Side-chain edits to a nanobody directed at a Paenibacillus stalk domain-containing protein

The starting design is a 120-residue nanobody that lies against its target, a stalk domain-containing protein from Paenibacillus, using both its CDR loops and its framework. All structures and outcomes here are computed, so every statement about binding rests on prediction rather than measurement. Residues are numbered sequentially along each chain, not by an antibody scheme.

Target sequence: MSCVTPVSKQLFVPAKAAFEAKGAKFSADTKVITVTKGSNKLEFPVYKSIATLNGKHSTLNGVIVFNGIDYFVPQQAIDLIQ

Starting nanobody: QVQLQESGGGLVQPGGSLRLSCAASGSISSFEMMGWYRQDPGKGRELVALIYSNGRIKYAGSVKGRFTISRDNAKNTVYLEMSSLKPEDTAVYYCNAFVRESPDGMLAFWGQGTQVTVSS

Here is the predicted structure of the unmutated complex.
């Protein structure tokens, strides 16, 4: 299987606002973002391009970053939770 | 509109040094943050070093004390000086920049990557 390669130009959105707009609970620290909605738990290690949904790993097309104020994620990350 | 071009990768023995360069097509003084990430085949990409617009720097714990990020605004170039290289530093190294698109978003730009191989 081939790995997911990030695109050369890519929109990143503020994670807290975007996940909360989908009805999810957002929390984060310097190591990981945690998003919960119903029985689903989504985790994103900060400064990595991986995600875990209910223990299952996947690769994102961009890296989770913190700009000093907000955590930013690629749109793909937002789409992992309904 | 921002293009990033990495150079300086190669094969080096353990304990060796390399300097990576990332030339940008626009003024890097306006970028929100800029830095270096690395990726092993089949794995996700991870931060190596990051420099913010205000000059603050962040390193991954595994490279702190061995790698140095710097920038030259006149040349629109960011550098990664790598020393005391280890086999586990072997990866494709990507330059990255984030530019503020709006209050609610940033655009990320990536270079094509440069291979660093640390092997005896």
């Amino acid at each position: 299987m081939s790995c997911v390669t990030p695109v050369s130009k890519q929109l990143f959105v503020p994670a807290k606002a975007a996940f909360e707009a989908k009805g999810a609970k957002f929390s984060a620290d310097t190591k990981v973002i945690t998003v919960t909605k119903g029985s689903n738990k989504l985790e994103f290690p900060v400064y990595k391009s991986i995600a875990t949904l209910n223990g299952k790993h996947s690769t994102l097309n961009g890296v989770i970053v913190f700009n000093g104020i907000d955590y930013f994620v690629p749109q793909q990350a937002i789409d992992l939770i309904q | 509109q921002v293009q990033l071009q990495e150079s300086g990768g190669g094969l080096v023995q353990p304990g060796g040094s390399l300097r990576l360069s990332c030339a940008a097509s626009g003024s890097i003084s306006s970028f929100e943050m800029m830095g270096w990430y690395r990726q092993d085949p089949g794995k996700g990409r991870e931060l190596v070093a990051l420099i913010y617009s205000n000059g603050r720097i962040k390193y991954a714990g595994s490279v702190k004390g061995r790698f140095t990020i710097s920038r030259d605004n006149a040349k629109n170039t960011v550098y990664l000086e790598m020393s005391s290289l280890k086999p586990e530093d072997t990866a494709v190294y990507y330059c990255n920049a984030f530019v503020r698109e709006s209050p609610d978003g940033m655009l990320a730009f990536w270079g094509q990557g440069t291979q660093v191989t640390v092997s005896s």

Met106 and Ala108 in CDR3, with framework Trp110, form backbone hydrogen bonds to the target's Phe12, Gln10 and Ser8, much like paired strands. Framework Arg45 and Leu47 similarly join the target's Ser49 and Tyr47. Nanobody Phe98 rests on the target's Phe12 and Val65, while CDR1 and CDR2 reach the target loop around Asn67. This design is the first lead, and each variant is made from and compared with the current lead.

1. Phe98Trp and Gly105Trp, both in CDR3, yield a design that the current lead is predicted to outperform. Trp98 keeps the contacts with the target's Phe12 and Val65, and Trp105 reaches its Leu11. However, nanobody Arg45 leaves the target's Pro6 and Val63, and Tyr52 loses its hydrogen bond to target Tyr47. The added bulk may shift the nanobody, though neither edit can be blamed alone.

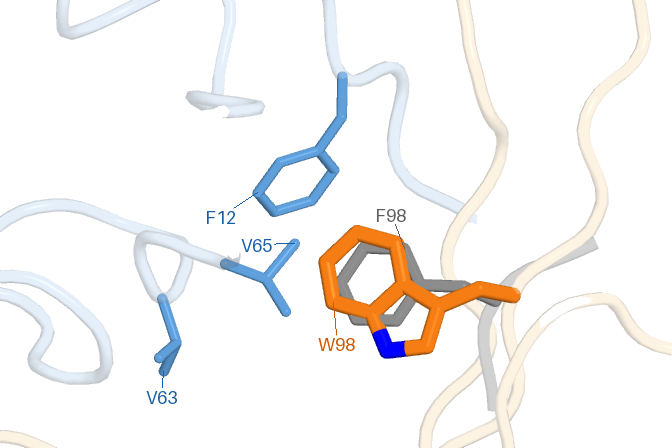
Phe98Trp beside Phe12, Val63 and Val65, with the old side chain in gray, the new one in orange and target residues in blue. Only one of the repeated predictions is pictured each time, with dashes for its possible hydrogen bonds; some don't hold up in repeat predictions, and the text doesn't count them.

2. For Ala108Lys in CDR3, the predicted change in binding is a decrease. The lysine still bonds through its backbone to the target's Gln10 and touches its Phe12. Nanobody Trp110 gains contacts along the target strand, but Arg45 and Leu107 lose some of theirs. A long, charged side chain may fit poorly where the chains run so close.

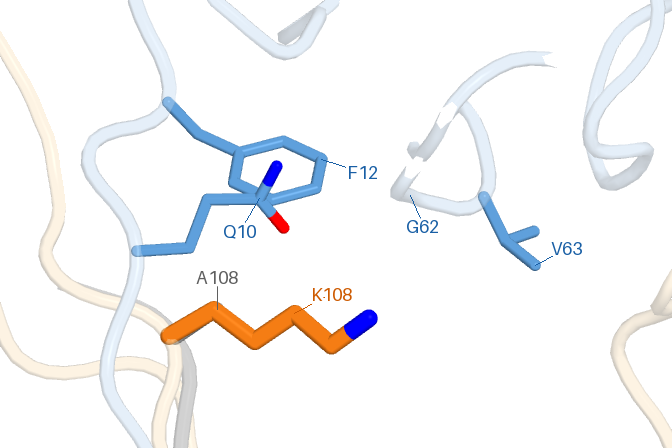
Ala108Lys with target residues Gln10, Phe12, Gly62 and Val63.

3. It would seem that Glu32Ser in CDR1 leaves predicted affinity about where it was. Glutamate hydrogen bonds to the target's Asn67, which the shorter serine only grazes, so that bond appears dispensable. The lead is unchanged.

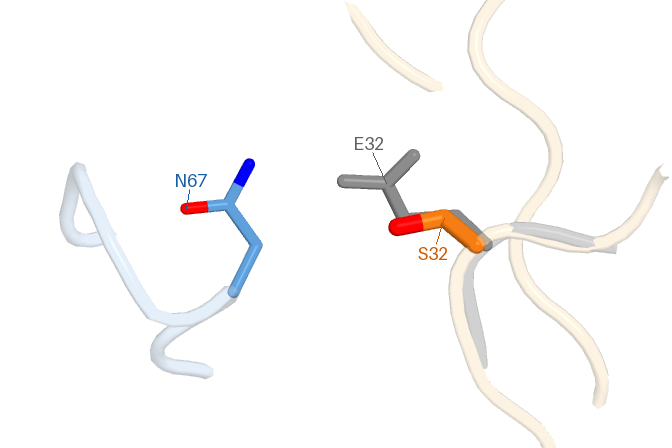
Glu32Ser with the target's Asn67.

4. Leu50Ile in CDR2 moves modelled binding neither up nor down to any real extent. Isoleucine sits against the target's Tyr47, which leucine only brushes, while nanobody Arg45 loses contact with target Pro6. The two hydrophobic isomers seem interchangeable, and leucine stays.

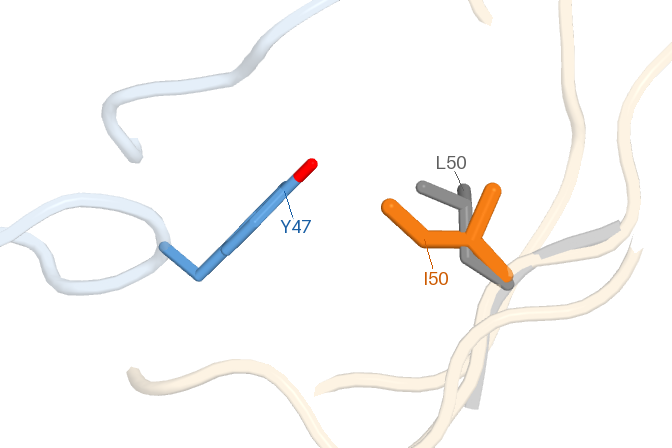
Leu50Ile with the target's Tyr47.

5. The Leu107Asp variant, edited in CDR3, is expected to bind about as tightly as the current lead. Leucine touches the target's Lys9 and Leu11; aspartate gives up Leu11 but forms a salt bridge with Lys9. The charge pair brings no net benefit, and the edit is not kept.

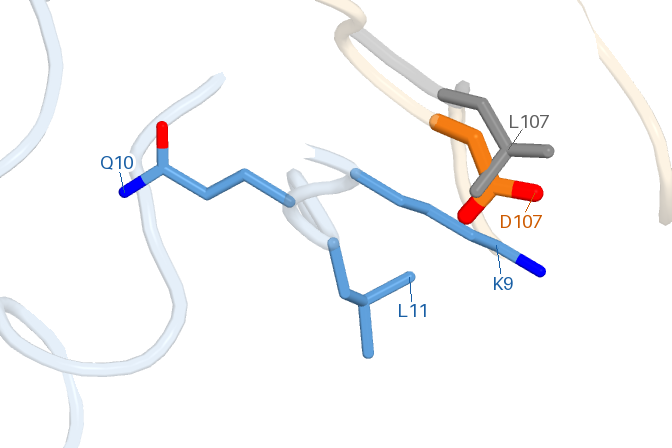
Leu107Asp with target residues Lys9, Gln10 and Leu11.

6. With Leu107Ile, predicted affinity is retained. Isoleucine preserves the contacts with the target's Lys9 and Leu11 and adds Gln10. Its branched shape suits a strand, but the wider contact gives no reason to replace the lead.

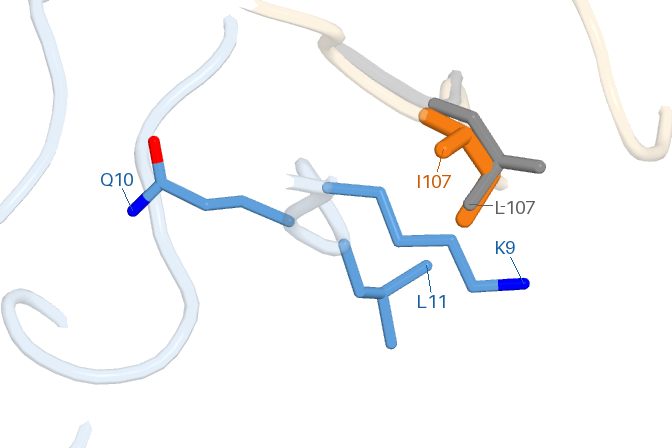
Leu107Ile with target residues Lys9, Gln10 and Leu11.

7. If Met33Ala in CDR1 and Lys58Thr in CDR2 are made together, the current lead remains the better predicted binder. Met33 normally covers the target's Val65 and Asn67, and Lys58 lies on its Tyr47. Shortening both plausibly removes support, but the variant cannot be placed reliably on the target, so its contacts and the share of each edit are unknown.

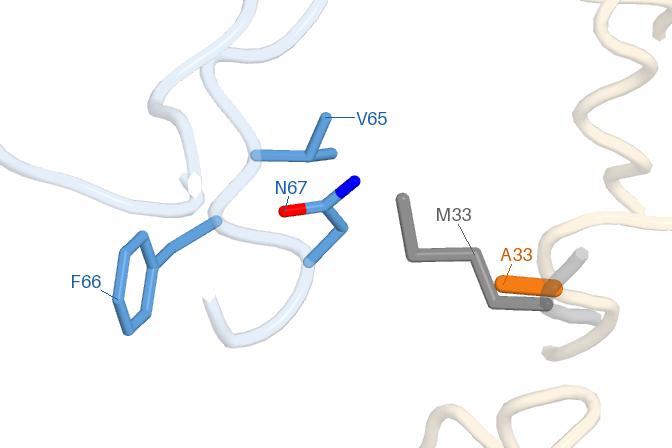
Met33Ala with target residues Val65, Phe66 and Asn67.

8. Glu32Ala with Phe98Leu registers a decrease in computed binding. Alanine loses the hydrogen bond to the target's Asn67, and leucine keeps its Phe12 but not Val65. Nanobody Arg45, Tyr52 and Leu107 also shed contacts. Since serine is tolerated at position 32, the missing ring at 98 is the likelier cause, although this design does not isolate it.

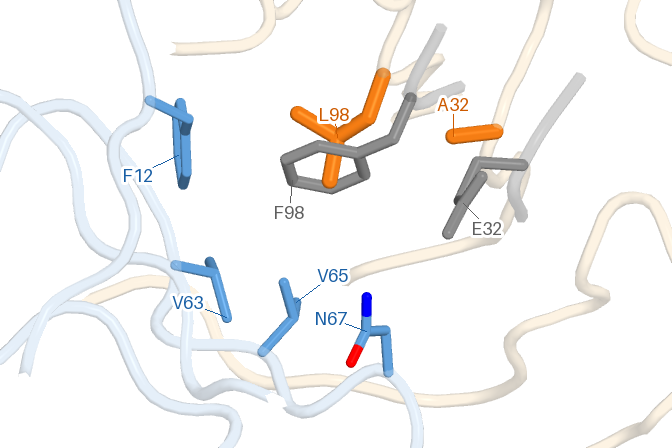
Phe98Leu and Glu32Ala with target residues Phe12, Val63, Val65 and Asn67.

9. Tyr52Arg in CDR2 appears to leave predicted affinity higher. Like tyrosine, arginine hydrogen bonds to the target's Tyr47 and Phe66 backbone and lies against its Asn67. Nanobody Leu50 settles onto Tyr47, while Arg45 loses packing and Trp110 its bond to target Ser8. A flexible hydrogen-bond donor may meet these partners more comfortably, but the contacts do not clearly explain the gain. This design becomes the current lead.

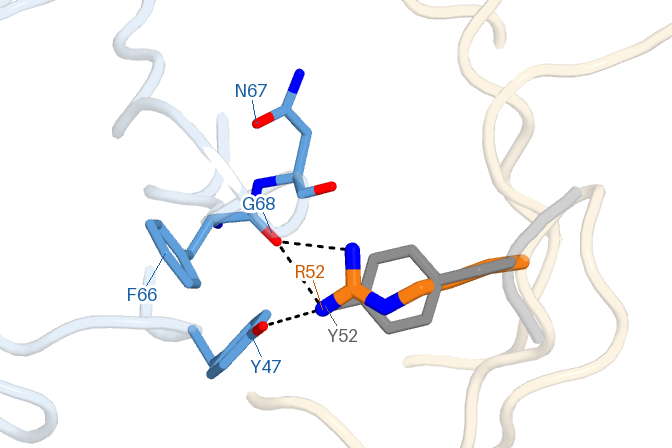
Tyr52Arg with target residues Tyr47, Phe66, Asn67 and Gly68.

10. Met106Phe in CDR3 pushes modelled binding downward. Phenylalanine keeps both the backbone bond to the target's Phe12 and the contact with its Phe72, and nanobody Trp110 even regains its bond to target Ser8. Nothing in these contacts accounts for the decline, though the large nonpolar ring may fit less well.

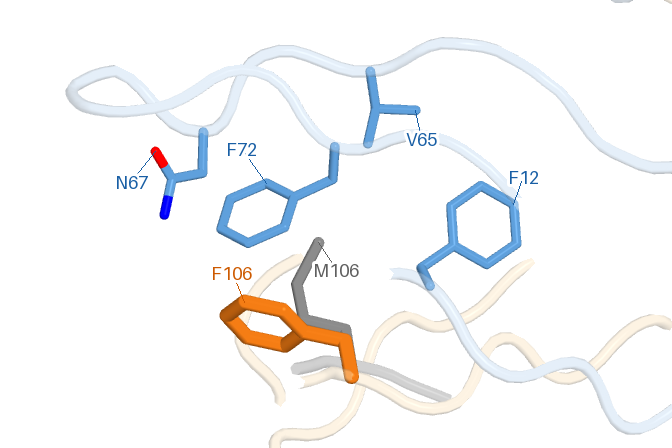
Met106Phe with target residues Phe12, Val65, Asn67 and Phe72.

11. The Leu50Ser variant is predicted to bind less tightly than the current lead. Serine makes no lasting contact where leucine meets the target's Tyr47, and nanobody Arg52 loses its hydrogen bonds to both Tyr47 and Phe66. A hydrophobic side chain of leucine's or isoleucine's size probably helps hold this patch together.

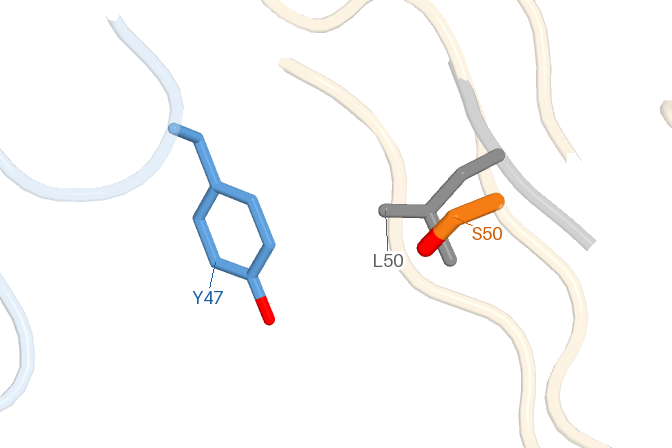
Leu50Ser with the target's Tyr47.

12. With Phe98Leu alone, expected affinity is diminished. Leucine still reaches the target's Phe12 and Val65, and nanobody Ala108 adds contact with its Gln10. As the partners at 98 are unchanged, the inference is that phenylalanine's flat ring fills this hydrophobic patch better.

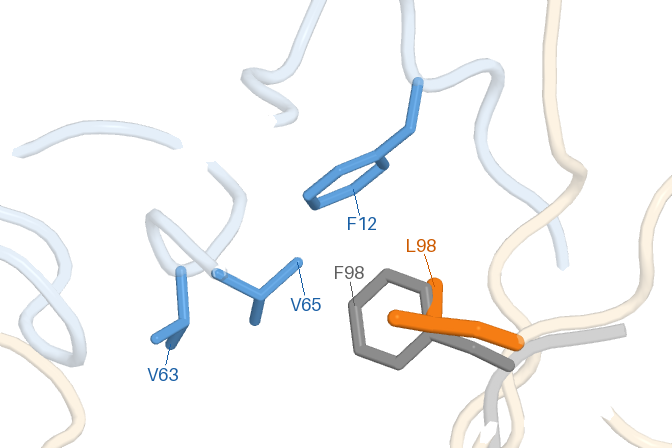
Phe98Leu with target residues Phe12, Val63 and Val65.

13. If Gly105Arg and Ala108Gly are introduced together, the current lead is outperformed in predicted binding. Arg105 reaches the target's Leu11, whereas glycine only skims its Phe12 and Phe72. Gly108 gives up packing on Phe12 but keeps the backbone bond to target Gln10, and nanobody Trp110 gains a hydrogen bond to the target's Asn61 backbone. CDR3 may be seated better, though the credit cannot be divided. Both edits are carried forward.

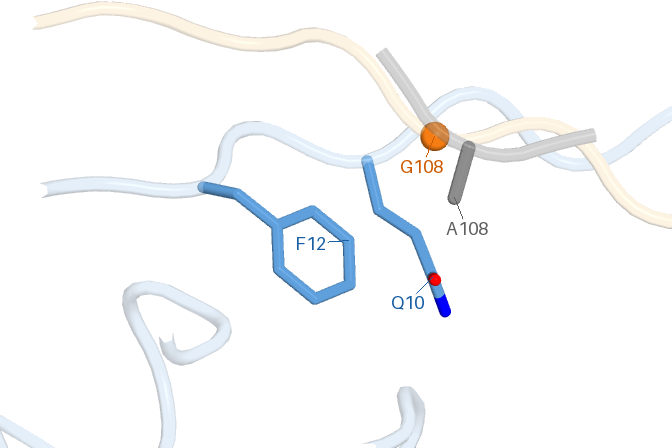
Ala108Gly with the target's Gln10 and Phe12.

14. For Asn96Arg with Arg105His, both in CDR3, the predicted change is a large decrease. In the current lead, Asn96 only grazes the target's Val63 and Arg105 rests on its Leu11. The variant has no dependable modelled arrangement, so new contacts cannot be described. A bulky charge near Val63 could be disruptive, but the edits are not tested separately.

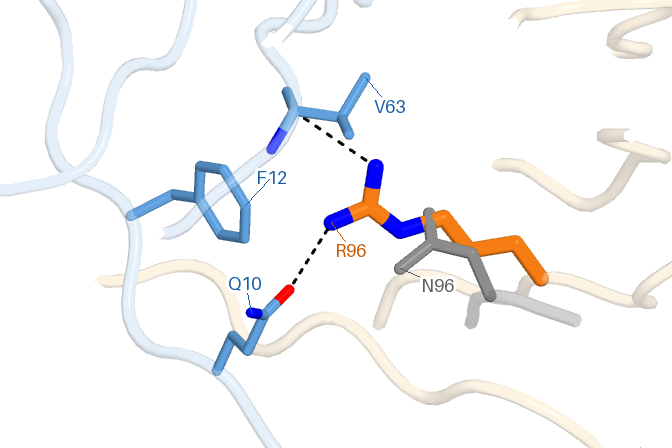
Asn96Arg with target residues Gln10, Phe12 and Val63.

15. Lys58Leu seems to leave computed affinity much where it was. Leucine lies on the target's Tyr47 as lysine does, while nanobody Gln3 loses a contact with target Val7. The hydrocarbon part of lysine presumably matters more than its charge. The lead stands.

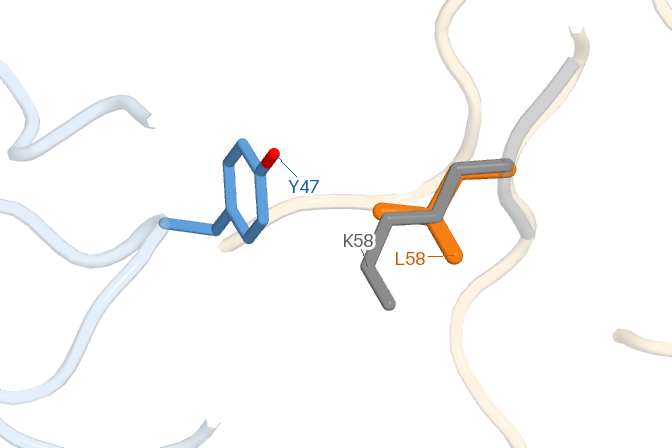
Lys58Leu with the target's Tyr47.

16. Leu107Arg produces essentially no shift in predicted binding. Arginine keeps the contact with the target's Leu11 and adds one with its Lys9, bringing two positive charges close together. Acidic, basic and hydrophobic replacements all fare alike here, suggesting an undemanding position, and leucine remains.

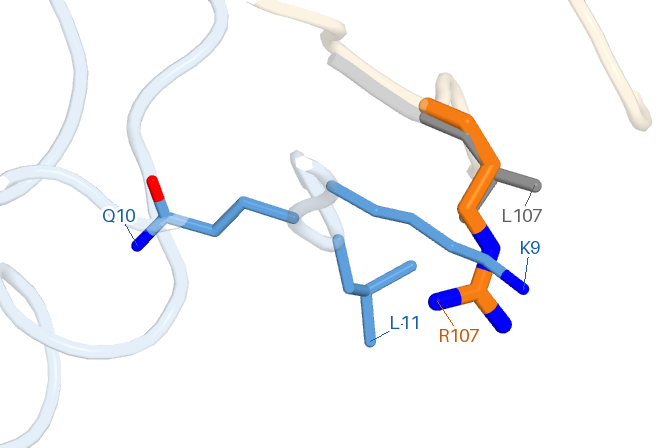
Leu107Arg with target residues Lys9, Gln10 and Leu11.

17. The Asp104Ser variant, edited in CDR3, is modelled to bind about as tightly as the current lead. Aspartate rests on the target's Pro14, whereas serine only brushes its Phe12, Val13 and Pro14. This contact evidently contributes little, and the edit is set aside.

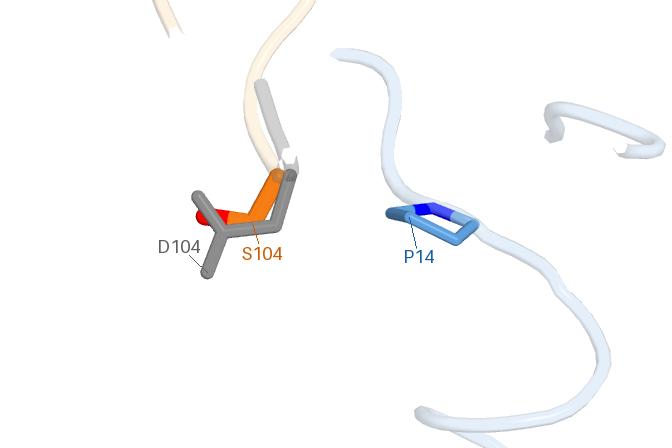
Asp104Ser with the target's Pro14.

18. With Met106His, predicted affinity improves over the current lead. Histidine preserves the backbone bond to the target's Phe12 and the contact with its Phe72, which nanobody Phe98 now also reaches. The gain comes although Arg105 approaches the like-charged target Lys9 and Gln3 leaves target Val7. Smaller and more polar than phenylalanine, histidine may let the aromatic cluster close more snugly. This design becomes the lead.

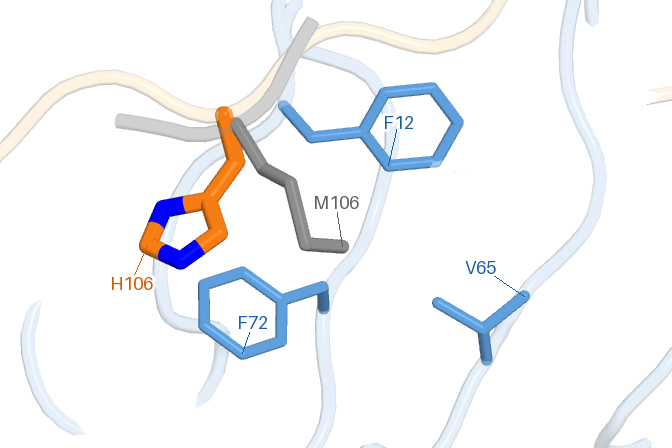
Met106His with target residues Phe12, Val65 and Phe72.

19. If Arg105Ile is made, the current lead is roughly matched in predicted binding. Isoleucine removes the like-charge approach to the target's Lys9 but keeps only a glancing contact with its Leu11. The effects may cancel, or both may be minor. Arginine stays.

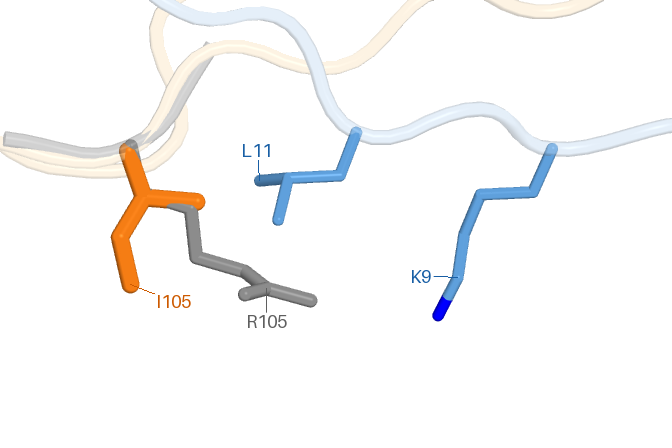
Arg105Ile with the target's Lys9 and Leu11.

The best design overall is design 18, carrying Tyr52Arg, Gly105Arg, Met106His and Ala108Gly. It is predicted to bind far better than the starting nanobody, and its interface is modelled with confidence. That interface also includes a salt bridge from framework Glu46 to the target's Lys48.

Final nanobody: QVQLQESGGGLVQPGGSLRLSCAASGSISSFEMMGWYRQDPGKGRELVALIRSNGRIKYAGSVKGRFTISRDNAKNTVYLEMSSLKPEDTAVYYCNAFVRESPDRHLGFWGQGTQVTVSS

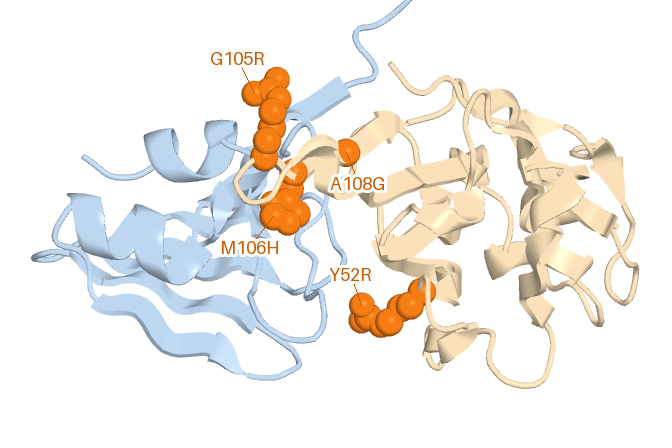
The final complex, with the target in pale blue, the nanobody in pale orange and side chains that differ from the start as orange spheres.

The predictions favor a binder that pairs its backbone with two stretches of the target: nanobody positions 106, 108 and 110 with Phe12, Gln10 and Ser8, and positions 45 and 47 with Ser49 and Tyr47. Against the target's Phe12, Val65 and Phe72, they favor phenylalanine at 98 and histidine at 106. Position 108 seems best kept small, although glycine is tested only alongside Arg105. Around the target's Tyr47, they favor arginine at 52, leucine or isoleucine at 50, and a side chain with substantial hydrocarbon at 58.

Nanobody positions 32, 104 and 107 tolerate the single edits tried, as does 105, and charge matching with the target's Lys9 offers no predicted advantage. The edits to avoid are leucine at 98, serine at 50, phenylalanine at 106 and lysine at 108. The predictions also disfavor, as pairs, tryptophans at 98 and 105, shortened side chains at 33 and 58, and especially Arg96 with His105.